The target is an ester cyclase from Actinomycetes.

Target sequence: MRRIYGEIFDEGRLELIDELFDPNMVNHTAPEAHRHGTAPVKALVSMLRSAFPDGRTEFEDFTAAGDVVVGRNWYSGTHVGEFMGNAPTGRTFRFRQMHWMRFDQHGPVVEHWGVRDDVTHLQQLGILG

Starting minibinder sequence: MTFEELFQALSDEQLYKVLEIMQSEIFAGERVAEFMPNPTYFAIDPEFLEAFKKVARERLGIN

Predicted starting complex, target first:
């Protein structure tokens, strides 16, 4: 789990997505258009790196339940690129997320569930009051 | 694994941590959609939310 965030999300190493994620992985909490495969993961990372090039993930804790790892983290950065149709605000942000990842016995992620504190994120950017 | 099974595998402490994140989304999520009327990125899956509410009600006594 640390390599996914440290190398892919925080450093933009999109090539590692094909190594660390199963090509048929399922993101259960994503919209249907983005639920299957690794292309939605690449699109998400690209969008985040564009909007928040200094984006950083800090893990608070990890827990394992069988082949599922559950991590709670902070995501932080500076809003310097367009984000979801919003012009850059120059504001910094730090908000919590929680992620469940099931790993194949050979190592790749095969399933993901996640939740973000998007309200806090948007309030920090000044987009939501 | 179902959404309910996912939450049932968590400790009570972890369930409270999920509540901290989801409660914020529940109460302000409608306002996020109002401000950004087409952000599928910001929508929480209704089945995921309902499964959490069920487990939280059963184990933590929360409405």

All structures and binding outcomes here are predictions, with no experimental measurements behind them.

## Variant 1

What does Y41W, in a binder loop, do to binding?

Prediction: Affinity is expected to stay about the same, so the starting design remains the parent sequence. Binder Y41 lies against target M47, F83 and M84 and hydrogen-bonds to R116. Tryptophan instead meets target H34 and L44, perhaps an even trade.

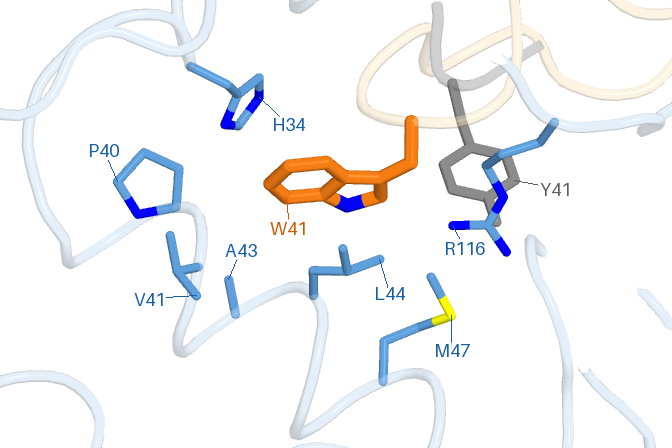
Y41W near target H34, L44, M47 and R116, with the old side chain gray, the new one orange and target residues blue. Each close-up shows one of several predicted models, with close polar atoms joined by dashes; the description keeps to bonds found in a majority of the models.

## Variant 2

How does L10Y+A28L, enlarging a loop residue and a helix 2 residue, fare?

Prediction: Predicted affinity decreases, and both substitutions are dropped. Binder L10 touches target V70 and W100, while binder A28 touches target V119. Larger side chains may crowd these spots, but the variant cannot be placed reliably.

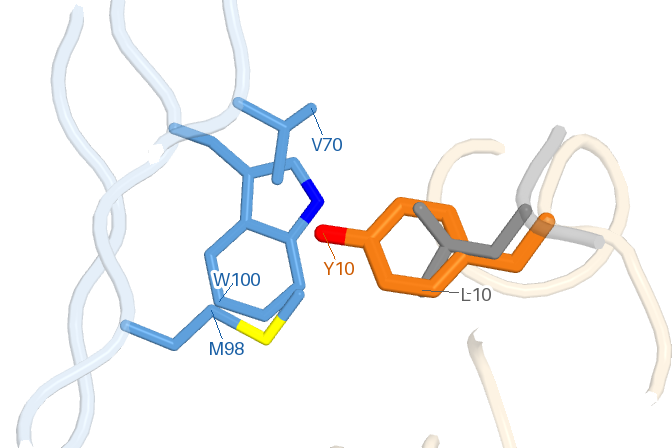
L10Y overlaid on the parent pose, near target V70, M98 and W100.

## Variant 3

What follows from E20R, a charge reversal in helix 2?

Prediction: Modelled affinity hardly moves, and the parent sequence stays. Binder E20 only grazes target R96, and arginine finds no lasting partner.

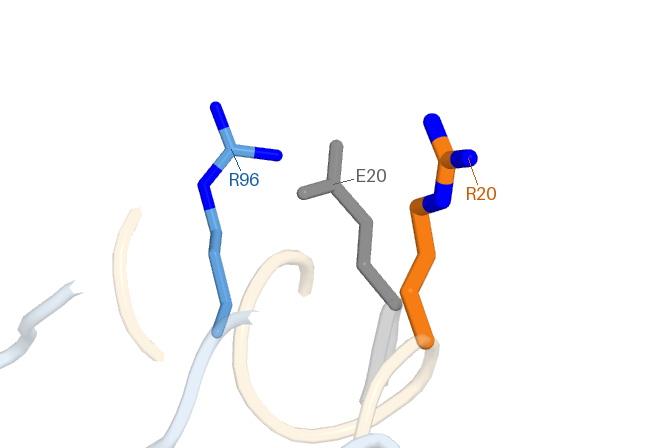
E20R beside target R96.

## Variant 4

How does L6M+K17Y, in helices 1 and 2, compare?

Prediction: Binding is predicted to be similar, and neither substitution is kept. Methionine preserves leucine's contacts with target W100 and W113. Tyrosine gives up lysine's salt bridge to target D61, but rests against R72 and R96 through M98 and hydrogen-bonds to the N73 and Q97 backbone.

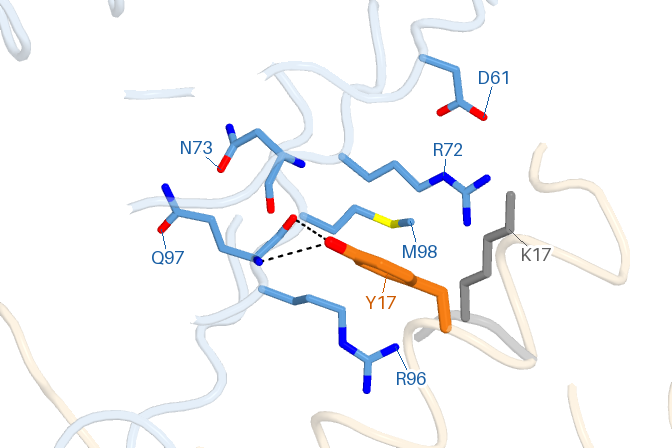
K17Y among target D61, R72, N73, R96, Q97 and M98.

## Variant 5

What happens with K17D+Y41F, which reverses a charge and removes a hydroxyl?

Prediction: Expected affinity is about level, leaving the parent sequence in place. Aspartate forms salt bridges with target R72 and R96. Phenylalanine touches target L44 and M47 but loses tyrosine's hydrogen bonds to R116, so a gain and a loss may cancel.

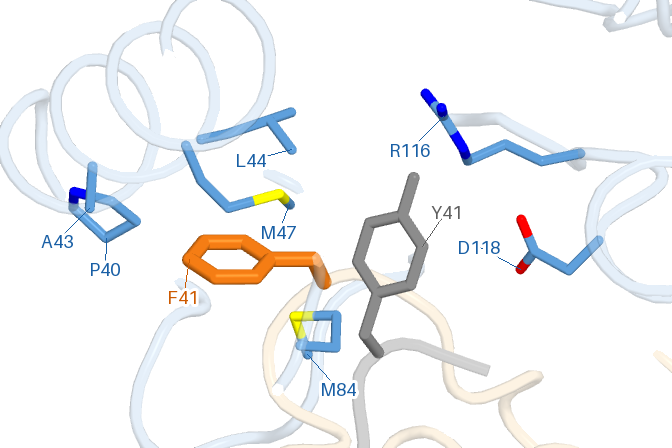
Y41F near target L44, M47, M84 and R116.

## Variant 6

What is the effect of M1F+F3T at the binder's N-terminus?

Prediction: The pair is expected to reduce affinity and is discarded. Binder M1 and F3 both lean on target W113, and F3 also reaches target H28. Small, polar threonine may cover these rings poorly, though the pose is uncertain and either substitution could be responsible.

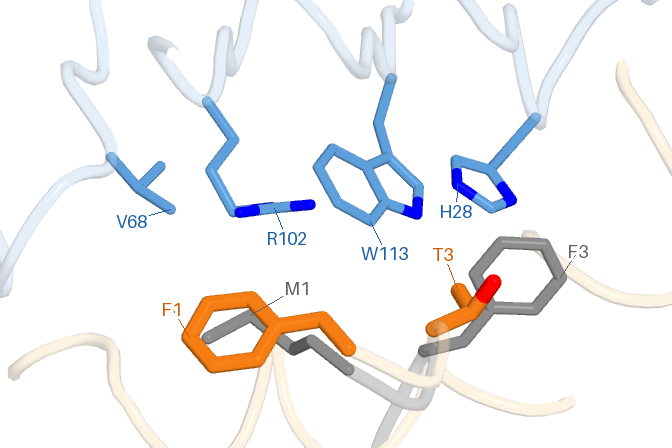
M1F+F3T near target H28, V68, R102 and W113.

## Variant 7

How does Q14T+K17D+E25Q+Y41N, spanning helix 2 and the following loop, perform?

Prediction: The model finds it about as likely to bind, and nothing carries forward. Threonine exchanges a hydrogen bond to target T63 for contact with R72 and M98. Aspartate again pairs with the target arginines, though near target E60. Binder Q25 hydrogen-bonds to the target R116 backbone, while binder N41 retains none of tyrosine's contacts.

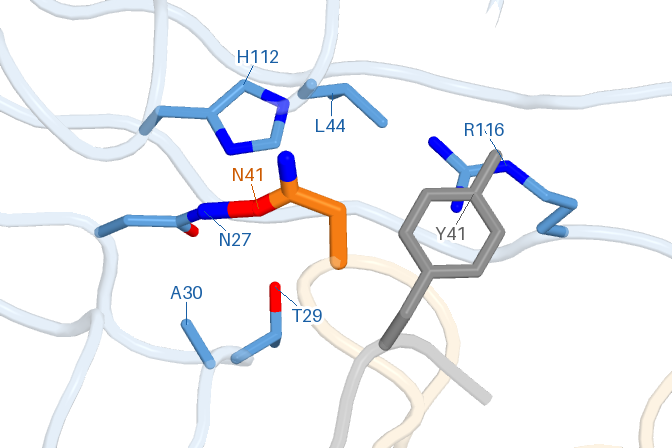
Y41N near target T29, A30, L44 and R116, with the old binder overlaid on the new pose.

## Variant 8

What does F3L+V32F+M36F+Y41G, redistributing bulk across helices 1 and 2 and a loop, do?

Prediction: It is predicted to weaken binding and is set aside. In the parent sequence, F3 meets target H28 and W113, while binder V32 and M36 share target L122. Glycine removes the Y41 ring and may loosen the binder loop, but no dependable pose shows which substitution matters.

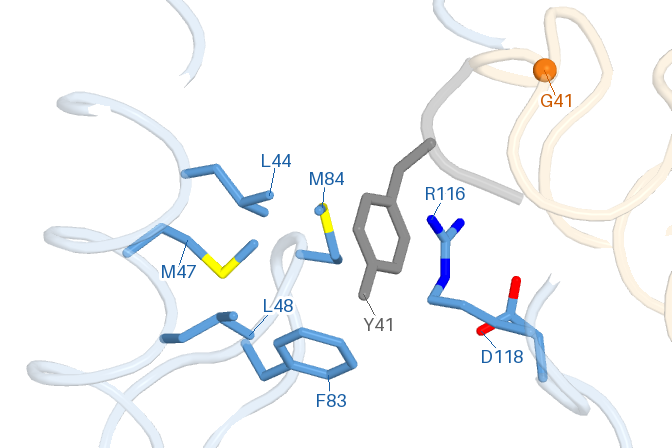
Y41G overlaid on the parent pose, near target M47, F83, M84 and R116.

## Variant 9

What does K17D do alone?

Prediction: Predicted affinity increases, and this becomes the parent sequence. Lysine pairs with target D61 but sits beside positively charged R72. Aspartate replaces that likely repulsion with salt bridges to target R72 and R96. The accompanying substitutions in variants 5 and 7 probably offset this benefit.

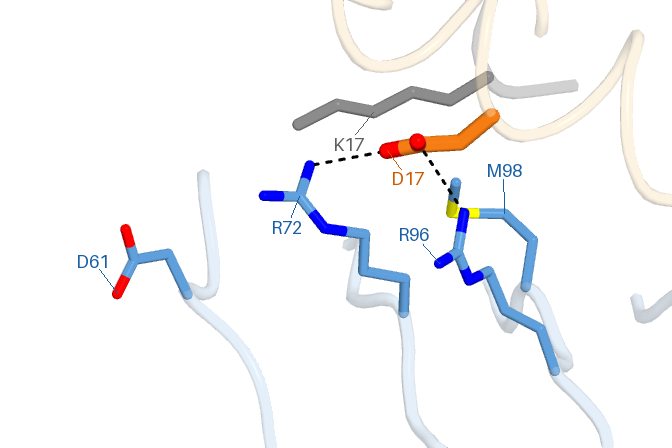
K17D among target D61, R72, R96 and M98.

## Variant 10

How does S24A in helix 2 affect binding?

Prediction: Little change in affinity is expected, and serine stays. Both side chains touch target V119, so the hydroxyl appears dispensable at this stage.

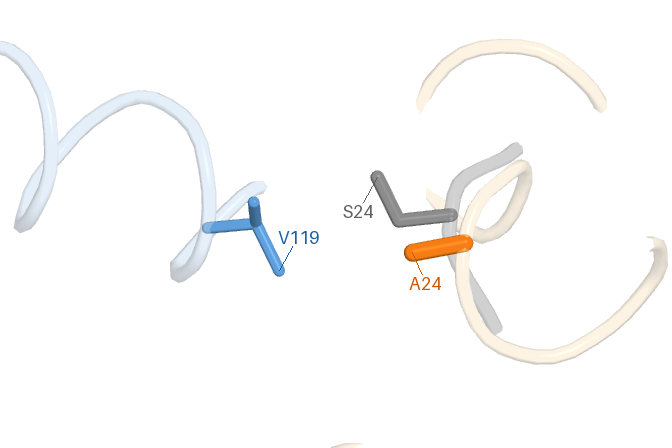
S24A beside target V119.

## Variant 11

What comes of adding a positive charge to the loop with N38R?

Prediction: Computed affinity is much the same, and asparagine remains. Binder N38 rests on target M84, whereas arginine makes no persistent contact, suggesting that this packing contributes little.

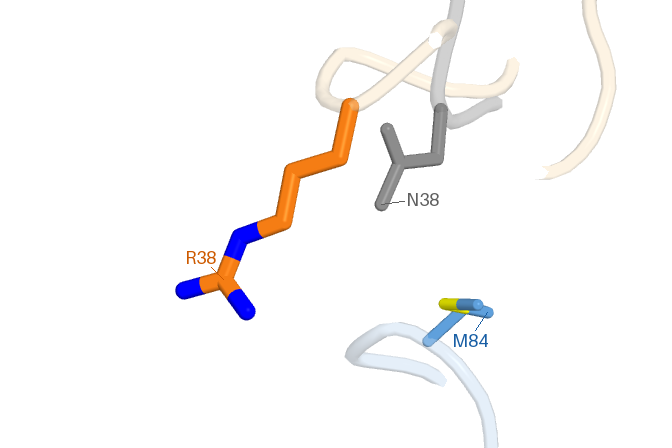
N38R beside target M84.

## Variant 12

How does the neighbouring loop substitution P37L fare?

Prediction: This variant is less likely to bind, by the model, so proline stays. Binder P37 nestles against target L122 and I127. Its rigid ring may shape the loop in a way leucine cannot, although the new arrangement is uncertain.

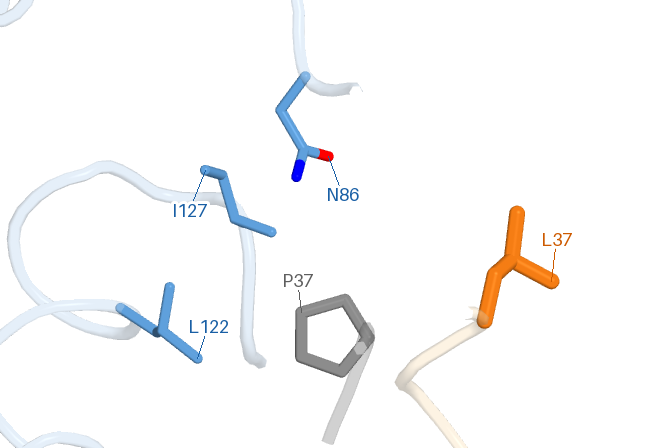
P37L overlaid on the parent pose, near target N86, L122 and I127.

## Variant 13

What happens when F7W+L10Y+V18Y+F42V resizes hydrophobic side chains in helices and loops?

Prediction: Predicted affinity decreases sharply, and the set is dropped. Binder F7, L10 and V18 together cover target V70, M98 and W100, while binder F42 meets target F83, M84, D118 and L122. The substitutions may overfill the first patch and underfill the second, but no reliable pose emerges and their effects cannot be separated.

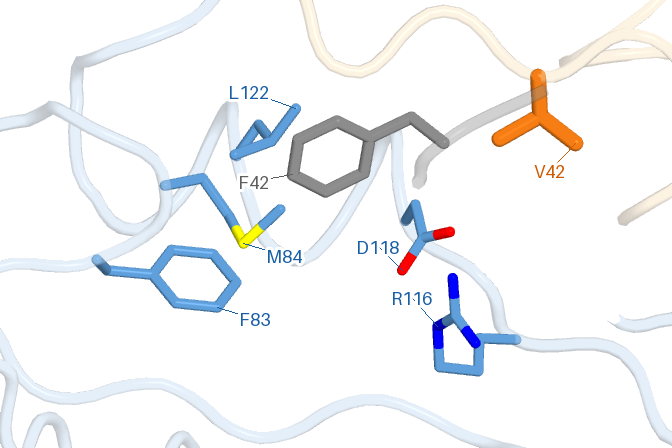
F42V overlaid on the parent pose, near target F83, M84, D118 and L122.

## Variant 14

What does S24I do in helix 2?

Prediction: It is expected to reduce affinity and is not kept. Binder S24 lies against target V119. Since alanine is tolerated, branched isoleucine is probably too bulky, though the model cannot place this variant with confidence.

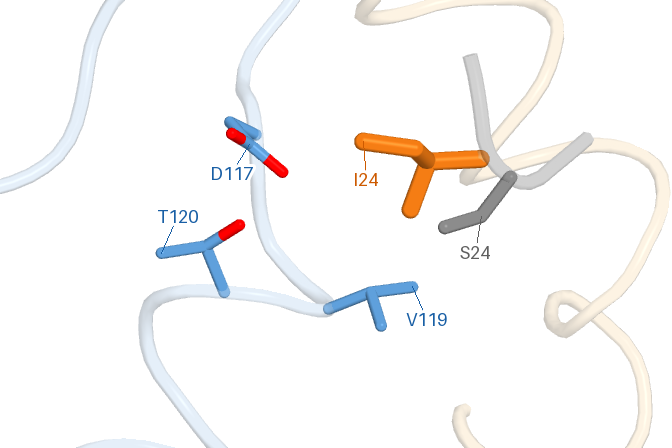
S24I near target D117, V119 and T120.

## Variant 15

How does I21L+E25Q+T40E+Y41W, in helix 2 and the following loop, compare?

Prediction: The combination is predicted to strengthen binding and becomes the parent sequence. The binder shifts, yet its L21 keeps isoleucine's contacts with target R96 through M98 and V115 through D117. Where binder E25 only brushes target V119, neutral Q25 hydrogen-bonds to the target R116 backbone and may better suit acidic D118.

Binder E40 retains contact with target P31. Binder W41 leaves target M47 and F83 for A30, P31 and H34. No single substitution can take the credit, and Y41W alone is neutral in variant 1.

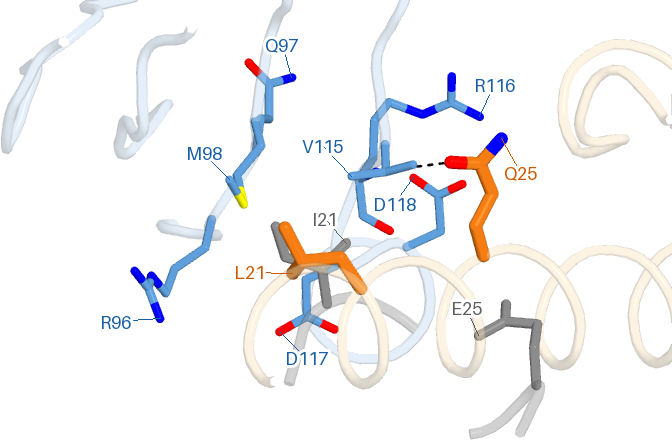
I21L+E25Q near target R96 through M98 and V115 through D118.

## Variant 16

What is the effect of enlarging a loop aromatic with F35W?

Prediction: Modelled affinity holds roughly steady, and phenylalanine stays. Both rings touch target I127. Tryptophan also reaches target N86, without evident benefit.

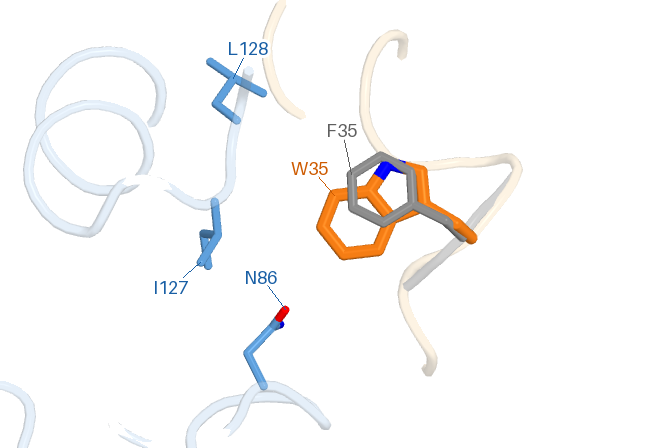
F35W near target N86, I127 and L128.

## Variant 17

What follows from removing a loop charge with D45Q?

Prediction: Binding is expected to be comparable, so aspartate remains. Its salt bridge to target R35 gives way to glutamine's packing against target H28 and R35 and a hydrogen bond to H28, which may compensate.

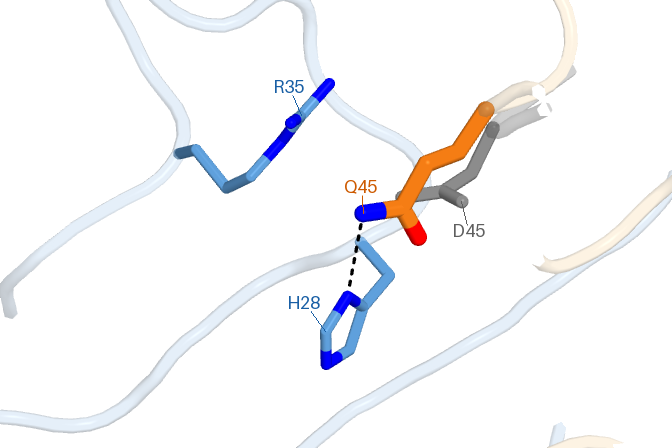
D45Q near target H28 and R35.

## Variant 18

How does F3L+F27E, in helices 1 and 2, perform?

Prediction: The pair is expected to enhance affinity and joins the parent sequence. Leucine keeps contact with target W113 but loses H28, while glutamate touches target V119 as phenylalanine does. Elsewhere, binder M1 gains a backbone hydrogen bond to target R102, and binder L6 loses one to target W100. These exchanges do not clearly explain the gain.

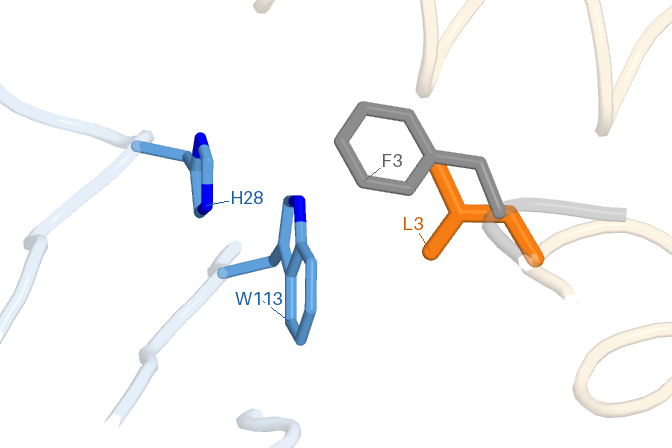
F3L near target H28 and W113.

## Variant 19

What does L6V+M36F, in helix 1 and the loop after helix 2, do?

Prediction: The variant is more likely to bind, by the model, and both substitutions are kept. Binder L6 touches target V68 and W100, whereas the smaller valine meets target A65 and V68. Phenylalanine takes over methionine's contact with target M84, which binder V32 now also reaches. Binder M1 adds a backbone hydrogen bond to target D67. The pair may seat the binder more snugly, but neither substitution is tested alone.

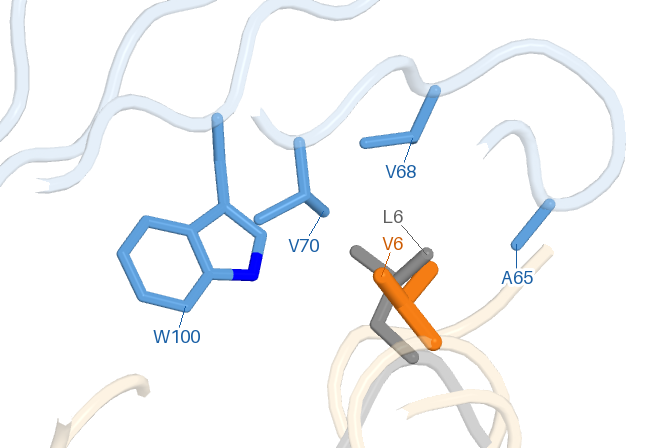
L6V near target A65, V68, V70 and W100.

## What the target favors

Variant 19 ranks best overall, with a confidently modelled interface and predicted binding far better than the start's. It carries F3L+L6V+K17D+I21L+E25Q+F27E+M36F+T40E+Y41W.

Final sequence: MTLEEVFQALSDEQLYDVLELMQSQIEAGERVAEFFPNPEWFAIDPEFLEAFKKVARERLGIN

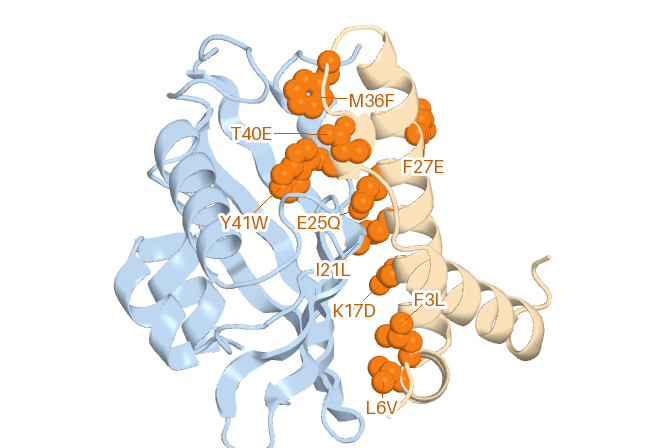
The final complex, with the target pale blue, the binder pale orange and side chains that differ from the start as orange spheres.

The predictions favor an acidic side chain at binder position 17, facing target R72 and R96, the only gain traced to a single substitution. Further along helix 2, they favor a combination including aliphatic L21, against target M98 and V115, and neutral Q25, bonded to the target R116 backbone. Binder position 24 is best kept small.

Hydrophobic packing carries much of the remaining modelled interface. Binder L3, V6, F7, L10, V18 and F48 cover the target strands around V68, V70, M98, W100 and W113. Aromatic binder F35, F36 and F42 cover target M84, L122 and I127, while binder W41 lies by target P31 and H34.

The predictions argue against bulk at binder position 24 and against replacing P37 with leucine. They also disfavor combinations that put tyrosine at binder position 10 or 18, threonine at 3, glycine at 41 or valine at 42. Those warnings apply to the combinations, since F3L and M36F each appear in both favored and disfavored variants.